# Nanobody variants against a bacterial PaaI family thioesterase

Target, a bacterial PaaI family thioesterase: MSARVPVEFRGQPEPFFALLGFDIDEVQPDFCRMRLPFRPALRTGGEMVHGGAIASLIDSAGVVAVWSNVPPEITRGATASMTVHYLAAAEGVDLVAEARIVRRGRSVVFVDVTVSSPDGEPVAKGTLVYKLSGGSSRQG

Starting nanobody (numbered sequentially, not by an antibody scheme): QVQLQESGGGLVQPGGSLRLSCAASGSIGLIMRMGWYRQPPGKQREWVATINIVDRTYYADSVKGRFAISRDNAKNTVYLQMNDLKPEDTAVYYCNAMQPDRESWGQGTQVTVSS

Co-folded model of the target and the binder:
């Protein structure tokens, strides 16, 4: 089952998504595909996409995948840790991240993210440990 | 920051129907889910229904089968269709929107079910 995510309501997109240029292609339960279209501002001093931009893409895709399947009583979350492995250089190309839940515990979610070029070649991979907590407005 | 505007509350007889609307506006960003809560007279606020980013819906047992939550992405609006209303459904109904580290609440709309 696939659903399109509205990337904007009224007003401005999230500042960091706008800064990096992330596009959400698809969200399903426990899954997110997110793109980072290439722009010269994303480069290192050479032609490669900056590792920080790739890490940001991994983190963002992971968060969306986590929240795609969170029960109503959970109202807060944060990335507790993230590991990124840079597998190959990406020069002047768009990047695609696919985030998938490995294990969804009650308070801790483990996420794998792959980043590839449009032709499918691996560029990076990451893992996230994401903490969930309930009831910030528990008077409900 | 997300601003939420509820509408559609009112007075209705038992067995009747109402549809609540909640329009989201402002600097929205990524909303992970939206939902409805209610506060009956003299009671604490309680959860009613939720729709998440992939359109999965969740309901409190007390409203399951009678209420339906839905979303119109083109209008940035979430709806609560309330059917077969009962006196115990009388409450102020609040719209809620959830971002990863923030909740937003509407002002509330009164629903009164009485003969």
């Amino acid at each position: 089952m696939s659903a399109r995510v509205p990337v904007e309501f009224r007003g401005q997109p999230e500042p960091f998504f706008a800064l990096l240029g992330f596009d959400i292609d698809e969200v399903q339960p426990d899954f997110c595909r997110m793109r980072l279209p290439f722009r010269p501002a994303l480069r290192t001093g050479g032609e490669m996409v900056h590792g920080g931009a790739i890490a940001s893409l991994i983190d963002s895709a992971g968060v969306v995948a986590v929240w795609s399947n969170v029960p109503p009583e959970i109202t807060r979350g944060a990335t507790a840790s993230m590991t990124v492995h840079y597998l190959a250089a990406a020069e002047g190309v768009d990047l695609v991240a696919e985030a998938r839940i490995v294990r969804r515990g009650r308070s801790v979610v483990f996420v794998d993210v792959t980043v590839s070029s449009p032709d499918g070649e691996p560029v990076a991979k990451g893992t996230l440990v994401y903490k969930l907590s309930g009831g910030s407005s528990r008077q409900g | 920051q997300v601003q939420l505007q509820e509408s559609g509350g009112g007075l209705v007889q038992p067995g009747g129907s109402l549809r609540l609307s909640c329009a989201a506006s402002g600097s929205i960003g990524l909303i992970m889910r939206m939902g409805w809560y209610r506060q009956p007279p003299g009671k604490q606020r309680e959860w009613v229904a939720t729709i998440n980013i992939v359109d999965r819906t969740y309901y409190a047992d007390s409203v399951k089968g009678r209420f339906a939550i839905s979303r119109d992405n083109a209008k940035n609006t979430v709806y609560l269709q309330m059917n077969d209303l009962k006196p115990e459904d009388t409450a102020v109904y609040y719209c809620n929107a959830m971002q990863p580290d923030r909740e937003s609440w509407g002002q509330g709309t009164q629903v009164t079910v009485s003969s």

All structures and outcomes here are model predictions, and none was tested experimentally.

## Arg33, CDR2 and neighboring contacts

The first variant was R33F/R56H. The binder's Arg33 had hydrogen-bonded to the backbone of target Pro71, Pro72 and Ile74, while its Arg56 touched target Pro29 and hydrogen-bonded to Asn69. As far as binding goes, the pair was predicted to be detrimental. No reliable pose emerged, but phenylalanine cannot donate arginine's hydrogen bonds, which may have contributed.

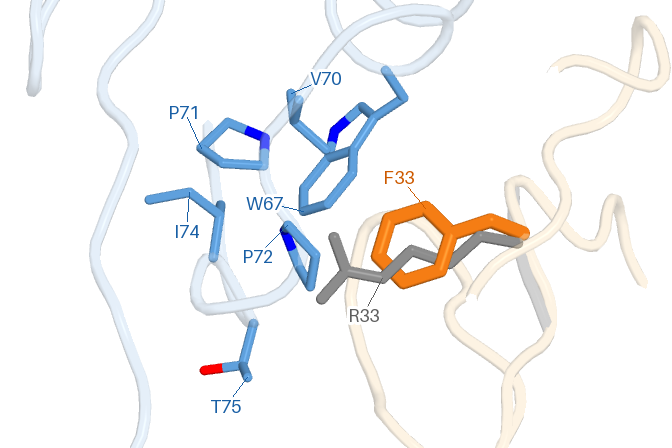
R33F near target Pro71, Pro72 and Ile74, with the old side chain gray, the new one orange and target residues blue. Only one of the repeated predictions is pictured each time, with dashes for its possible hydrogen bonds; a bond that most other predictions lack is treated as absent in the text.

I53N/V54Y changed the CDR2 tip, where Ile53 had rested against target Val5 and Ser68, and Val54 against target Val27, Gln28 and Ser68. This variant was thought to leave the binder far less able to bind. Its placement was uncertain; lost nonpolar contact at 53 or crowding at 54 could have been responsible.

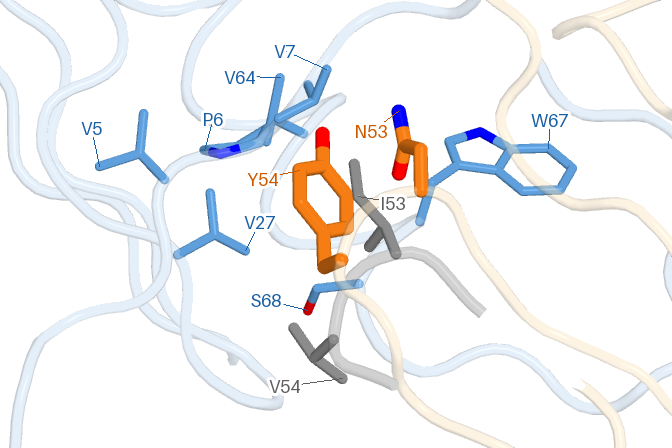
I53N/V54Y with target Val5, Val27 and Ser68.

L30A/Y58A shortened Leu30, which lay against target Phe17, and Tyr58, which lay against target Pro72. The resulting interface was plausibly less stable in the model. Ala30 met target Glu14 instead and Ala58 only grazed Pro72. A new backbone hydrogen bond between binder Pro100 and target Gly77 apparently did not repay the lost hydrophobic contact.

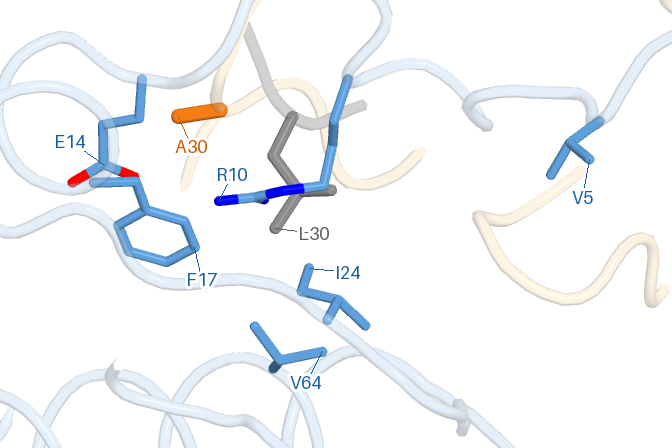
L30A with target Glu14, Phe17 and Ile24.

N52K/R56T/P100F replaced Asn52, hydrogen-bonded to the backbone of target Ser68; Arg56, beside target Pro29 and Asn69; and Pro100, against target Val63. With these substitutions, the binder's hold was expected to loosen. The complex could not be modelled reliably, leaving lost hydrogen bonds and the bulk of phenylalanine as possible causes.

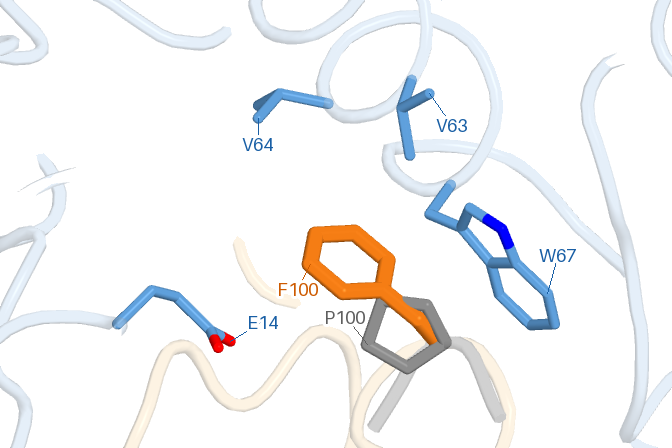
P100F with target Val63, Val64 and Trp67.

## CDR1 and the CDR2 tip

S27E/I53D put acidic residues at Ser27, which brushed target Gln12, and Ile53, which contacted target Val5 and Ser68. For binding, this was predicted to be strongly detrimental. There was no dependable pose, though burying a carboxylate beside a valine would probably be costly.

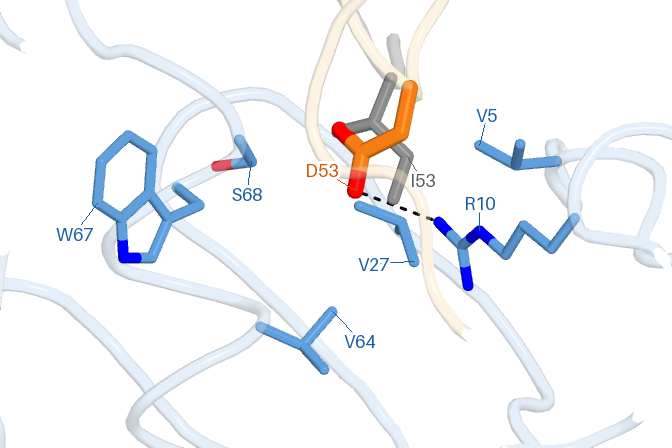
I53D with target Val5, Val27 and Ser68.

L30S/I53R removed the leucine on target Phe17 and the isoleucine on target Val5 and Ser68. The binder was thought less able to bind as a result. The new contacts were unresolved, but either polar replacement might have suited its largely nonpolar surroundings poorly.

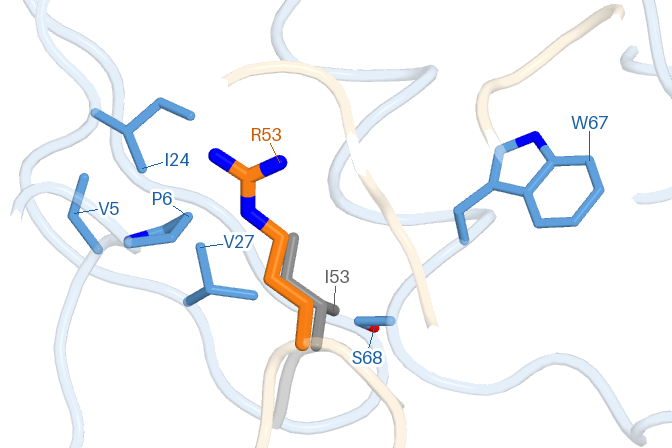
I53R with target Val5, Val27 and Ser68.

S27T/I53T placed threonine at Ser27, at the edge of target Gln12, and at Ile53, against target Val5 and Ser68. The modelled interface was plausibly less stable, and its geometry was again uncertain. Threonine keeps isoleucine's branching but is smaller and more polar. Every replacement at 53 had reduced hydrophobicity, a possible common cause, although none was made alone.

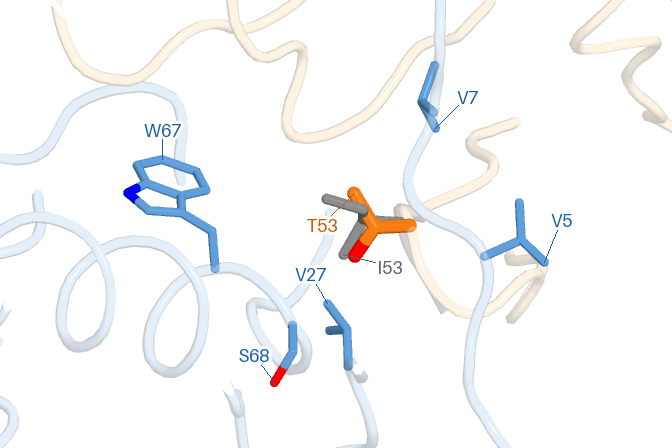
I53T with target Val5, Val7 and Ser68.

G29F/R56K changed Gly29, which skimmed target Gln12 and Glu14, and Arg56, which met target Pro29 and Asn69. With both present, the hold was expected to tighten, and this variant became the running best. Phe29 lay against target Pro13 and Phe17, while Lys56 kept the Asn69 hydrogen bond without touching Pro29. The added ring probably covered hydrophobic surface beyond glycine's reach, though its effect was not isolated.

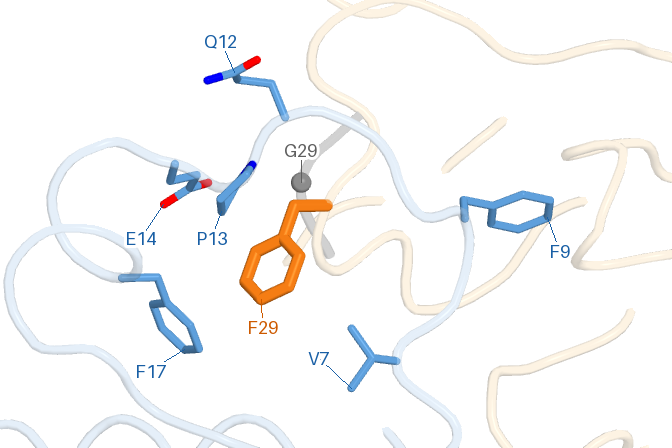
G29F with target Gln12, Pro13, Glu14 and Phe17.

## The target's Pro72 loop, Phe9 and Val27

R33L/T50F/E103Y altered Arg33, with its backbone bonds to the target's Pro72 loop; Thr50, against target Pro72; and Glu103, lightly touching target Thr75. Relative to the new running best, it was predicted to be detrimental to binding. Leu33 and Phe50 still contacted Pro72, Tyr103 settled against Thr75, and binder Tyr58 gained a hydrogen bond to the backbone of target Val70. However, Arg33's bonds vanished and binder Ile53 left target Ser68. Nonpolar contact seemed a poor substitute for satisfying the loop's carbonyls.

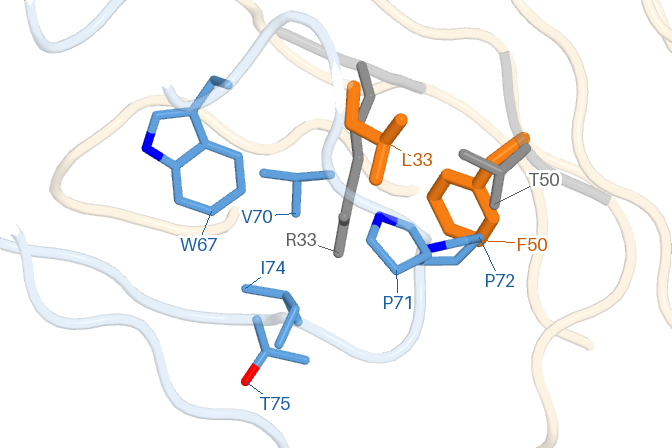
R33L/T50F with target Val70, Pro71, Pro72 and Ile74.

I28V/V54T trimmed Ile28, then touching target Phe9 and Gly11, and added a hydroxyl in place of a methyl at Val54, then against target Val27, Gln28 and Pro29. The variant was thought to leave the binder better able to bind, and became the running best. Val28 contacted target Phe9 and Arg10, and Thr54 kept valine's partners. Such similar contacts did not explain the gain.

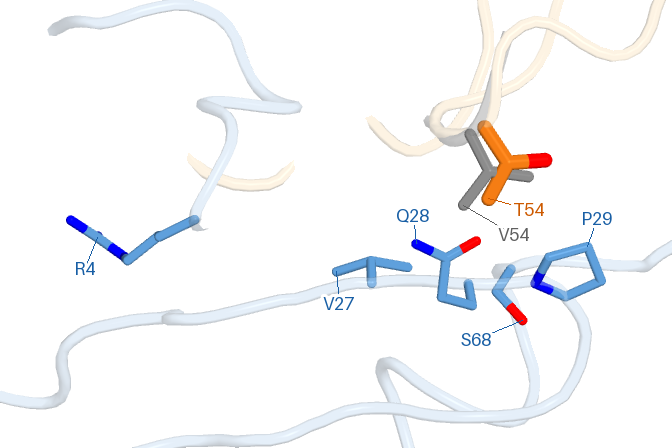
V54T with target Val27, Gln28 and Pro29.

## CDR3 and the target's Trp67 helix

Q99K/P100I/D101N changed consecutive CDR3 residues. Gln99 and Asp101 had no persistent partners, and Pro100 lay on target Val63 and Trp67. The modelled interface was plausibly more stable, making this the running best. Lys99 formed a salt bridge with target Glu14, Ile100 kept proline's partners, and Asn101 hydrogen-bonded to the backbone of target Gly77. In the binder's framework, Tyr37 gained a hydrogen bond to target Ser137 and Arg45 reached target Gln139, while binder Leu30 lost target Val64. The new polar pairings likely helped, but no single substitution could be credited.

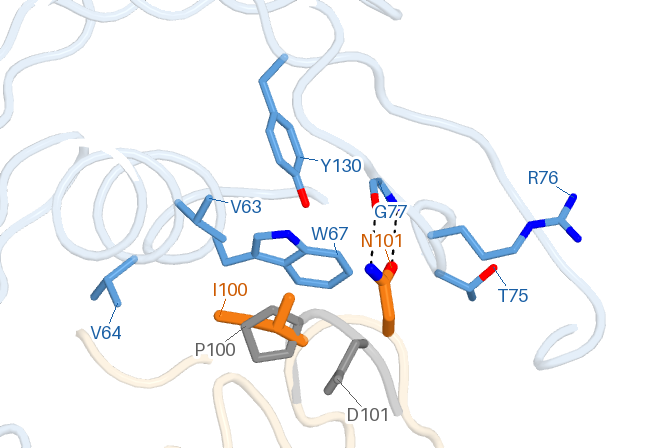
P100I/D101N with target Val63, Trp67 and Gly77.

V28I/M98N restored isoleucine where Val28 touched target Phe9 and replaced Met98, which lay against target Trp67 and Thr75. With this pair, the hold was expected to loosen. Ile28 contacted target Glu8 instead, Asn98 found no lasting partner, and the framework contacts with target Ser137 and Gln139 disappeared. Asparagine was perhaps too short and polar to cover the tryptophan.

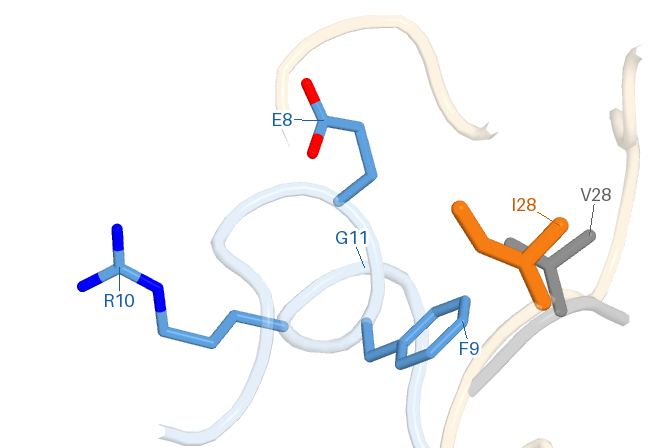
V28I with target Glu8, Phe9 and Arg10.

M98Q/K99R/I100P replaced Met98 (on target Trp67 and Thr75), Lys99 (paired with target Glu14) and Ile100 (on target Val63 and Trp67). For binding, the combination was predicted to be detrimental. Gln98 kept methionine's partners and added a hydrogen bond to the Thr75 backbone, Pro100 kept isoleucine's, and binder Asn101 rested against target Gly77. Arg99, however, made no stable contact, and the bond to target Ser137 and contact with Gln139 were lost. These losses may have outweighed the gains; keeping the charge had not kept the salt bridge.

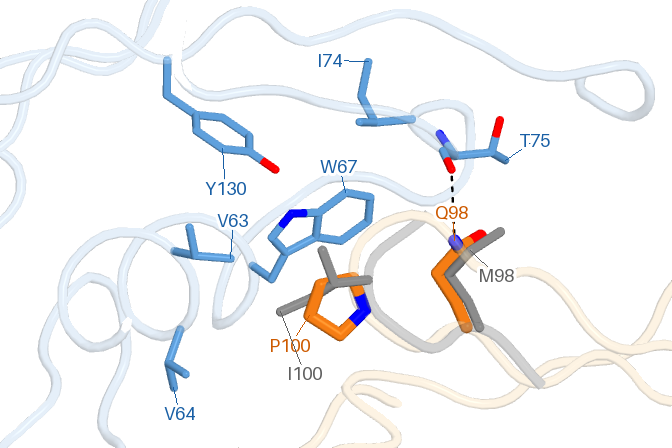
M98Q/I100P with target Val63, Trp67 and Thr75.

## CDR2 and CDR1 alongside position 100

N52T/Y58F/I100M changed Asn52, bonded to the backbone of target Ser68; Tyr58, on target Pro71 and Pro72; and Ile100, on target Val63 and Trp67. The binder was thought to be left less able to bind. Met100 retained those helix contacts, binder Lys56 regained a bond to target Asn69, and binder Asn101 leaned on target Arg76 and Gly77. Thr52 only brushed Ser68 and Phe58 had no consistent partner, suggesting that the cost lay around CDR2.

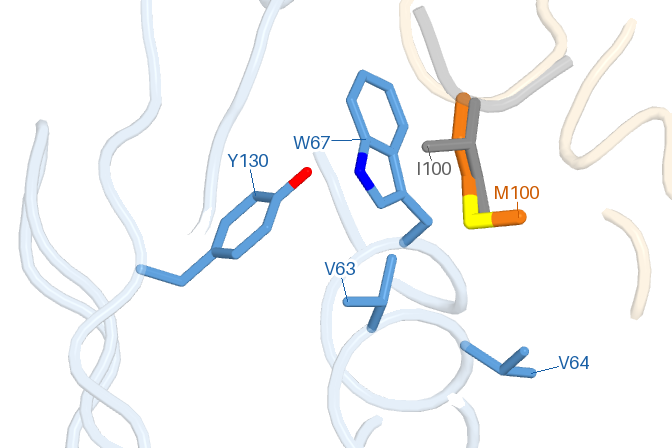
I100M with target Val63, Val64 and Trp67.

F29Y/N52D/I100L made conservative changes at Phe29 (against target Gln12, Pro13 and Phe17), Asn52 (bonded to target Ser68) and Ile100 (on target Val63 and Trp67). The modelled interface was plausibly less stable. Tyr29 kept only Pro13 and Asp52 lost the hydrogen bond, while binder Tyr37 left target Ser137 and binder Tyr58 left target Pro71. The binder's Leu100, Arg33 and Asn101 added contacts with target Val64, Val70 and Arg76–Gly77, respectively. Aspartate cannot donate to a backbone carbonyl, and tyrosine's hydroxyl may have fitted poorly near Phe17.

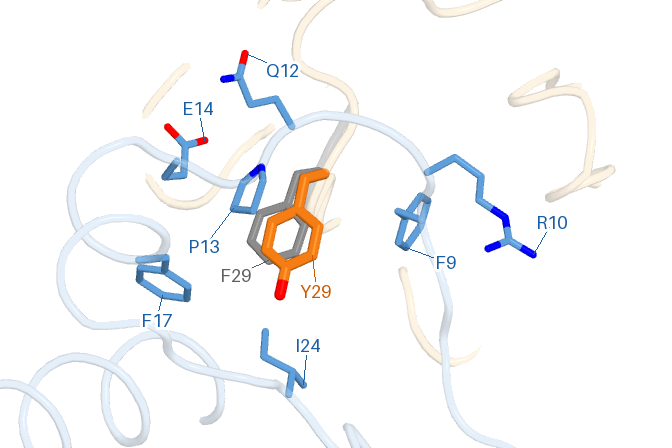
F29Y with target Gln12, Pro13 and Phe17.

## Positions 28 and 33

V28W/R33V enlarged Val28, on target Phe9, and shortened Arg33, bonded to the backbone of target Pro71, Pro72 and Ile74. With both present, the hold was expected to loosen greatly. Trp28 touched target Phe9 and Arg10, but binder Ile31 and Met34 lost Phe9, and binder Tyr37 lost its bond to target Ser137. Val33 merely grazed target Val70. Tryptophan may have displaced its neighbors while valine left the loop's carbonyls unpartnered.

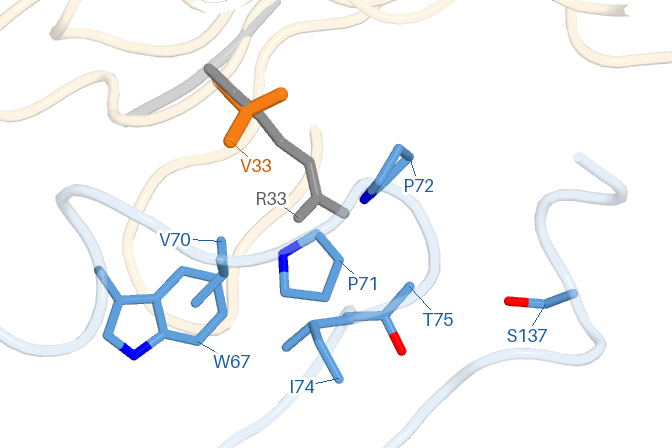
V28W/R33V's substitution at 33, R33V, with target Val70, Pro71, Pro72 and Ile74.

## The resulting interface

The best design overall carried I28V/G29F/V54T/R56K/Q99K/P100I/D101N. It was predicted to bind far better than the starting nanobody, with a confidently modelled interface.

Its sequence: QVQLQESGGGLVQPGGSLRLSCAASGSVFLIMRMGWYRQPPGKQREWVATINITDKTYYADSVKGRFAISRDNAKNTVYLQMNDLKPEDTAVYYCNAMKINRESWGQGTQVTVSS

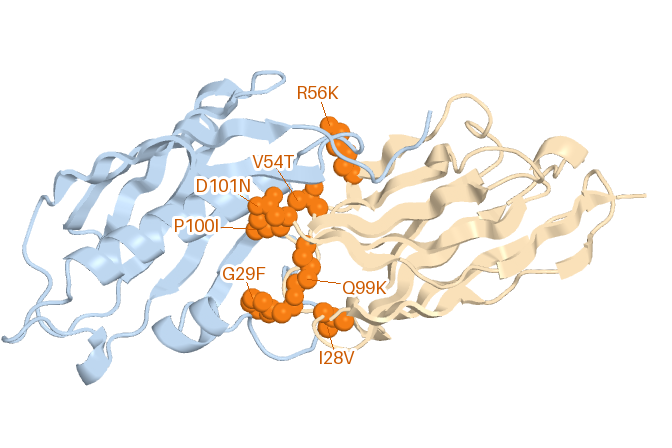
The whole final complex, with the target pale blue, the binder pale orange and side chains that differ from the start as orange spheres.

## What the predictions favored

Because substitutions always came in groups, these preferences were inferences. The predictions favored polar partners at specific sites: binder Arg33 for the backbone of the target's Pro72 loop, Asn52 for the backbone of target Ser68, Lys99 for target Glu14 and Asn101 for the backbone of target Gly77. Binder Tyr37 added a bond to target Ser137.

Elsewhere they favored well-fitted nonpolar contact. Binder Phe29 and Leu30 covered target Phe17, while Val28, Ile31 and Met34 gathered around target Phe9. Binder Met32, Met98 and Ile100 met target Trp67, and Trp47, Thr50 and Tyr58 met target Pro72. At the CDR2 tip, hydrophobic Ile53 ended up against target Val7, with compact Thr54 beside target Val27.

The predictions argued against nonpolar replacements for binder Arg33, losing the amide at 52, polar or charged residues at 53 and 98, small residues at 30 and 58, and bulky aromatics at 28 and 54. Even close analogues, such as Tyr29, Phe58 and Arg99, lost contacts in variants predicted to bind less well.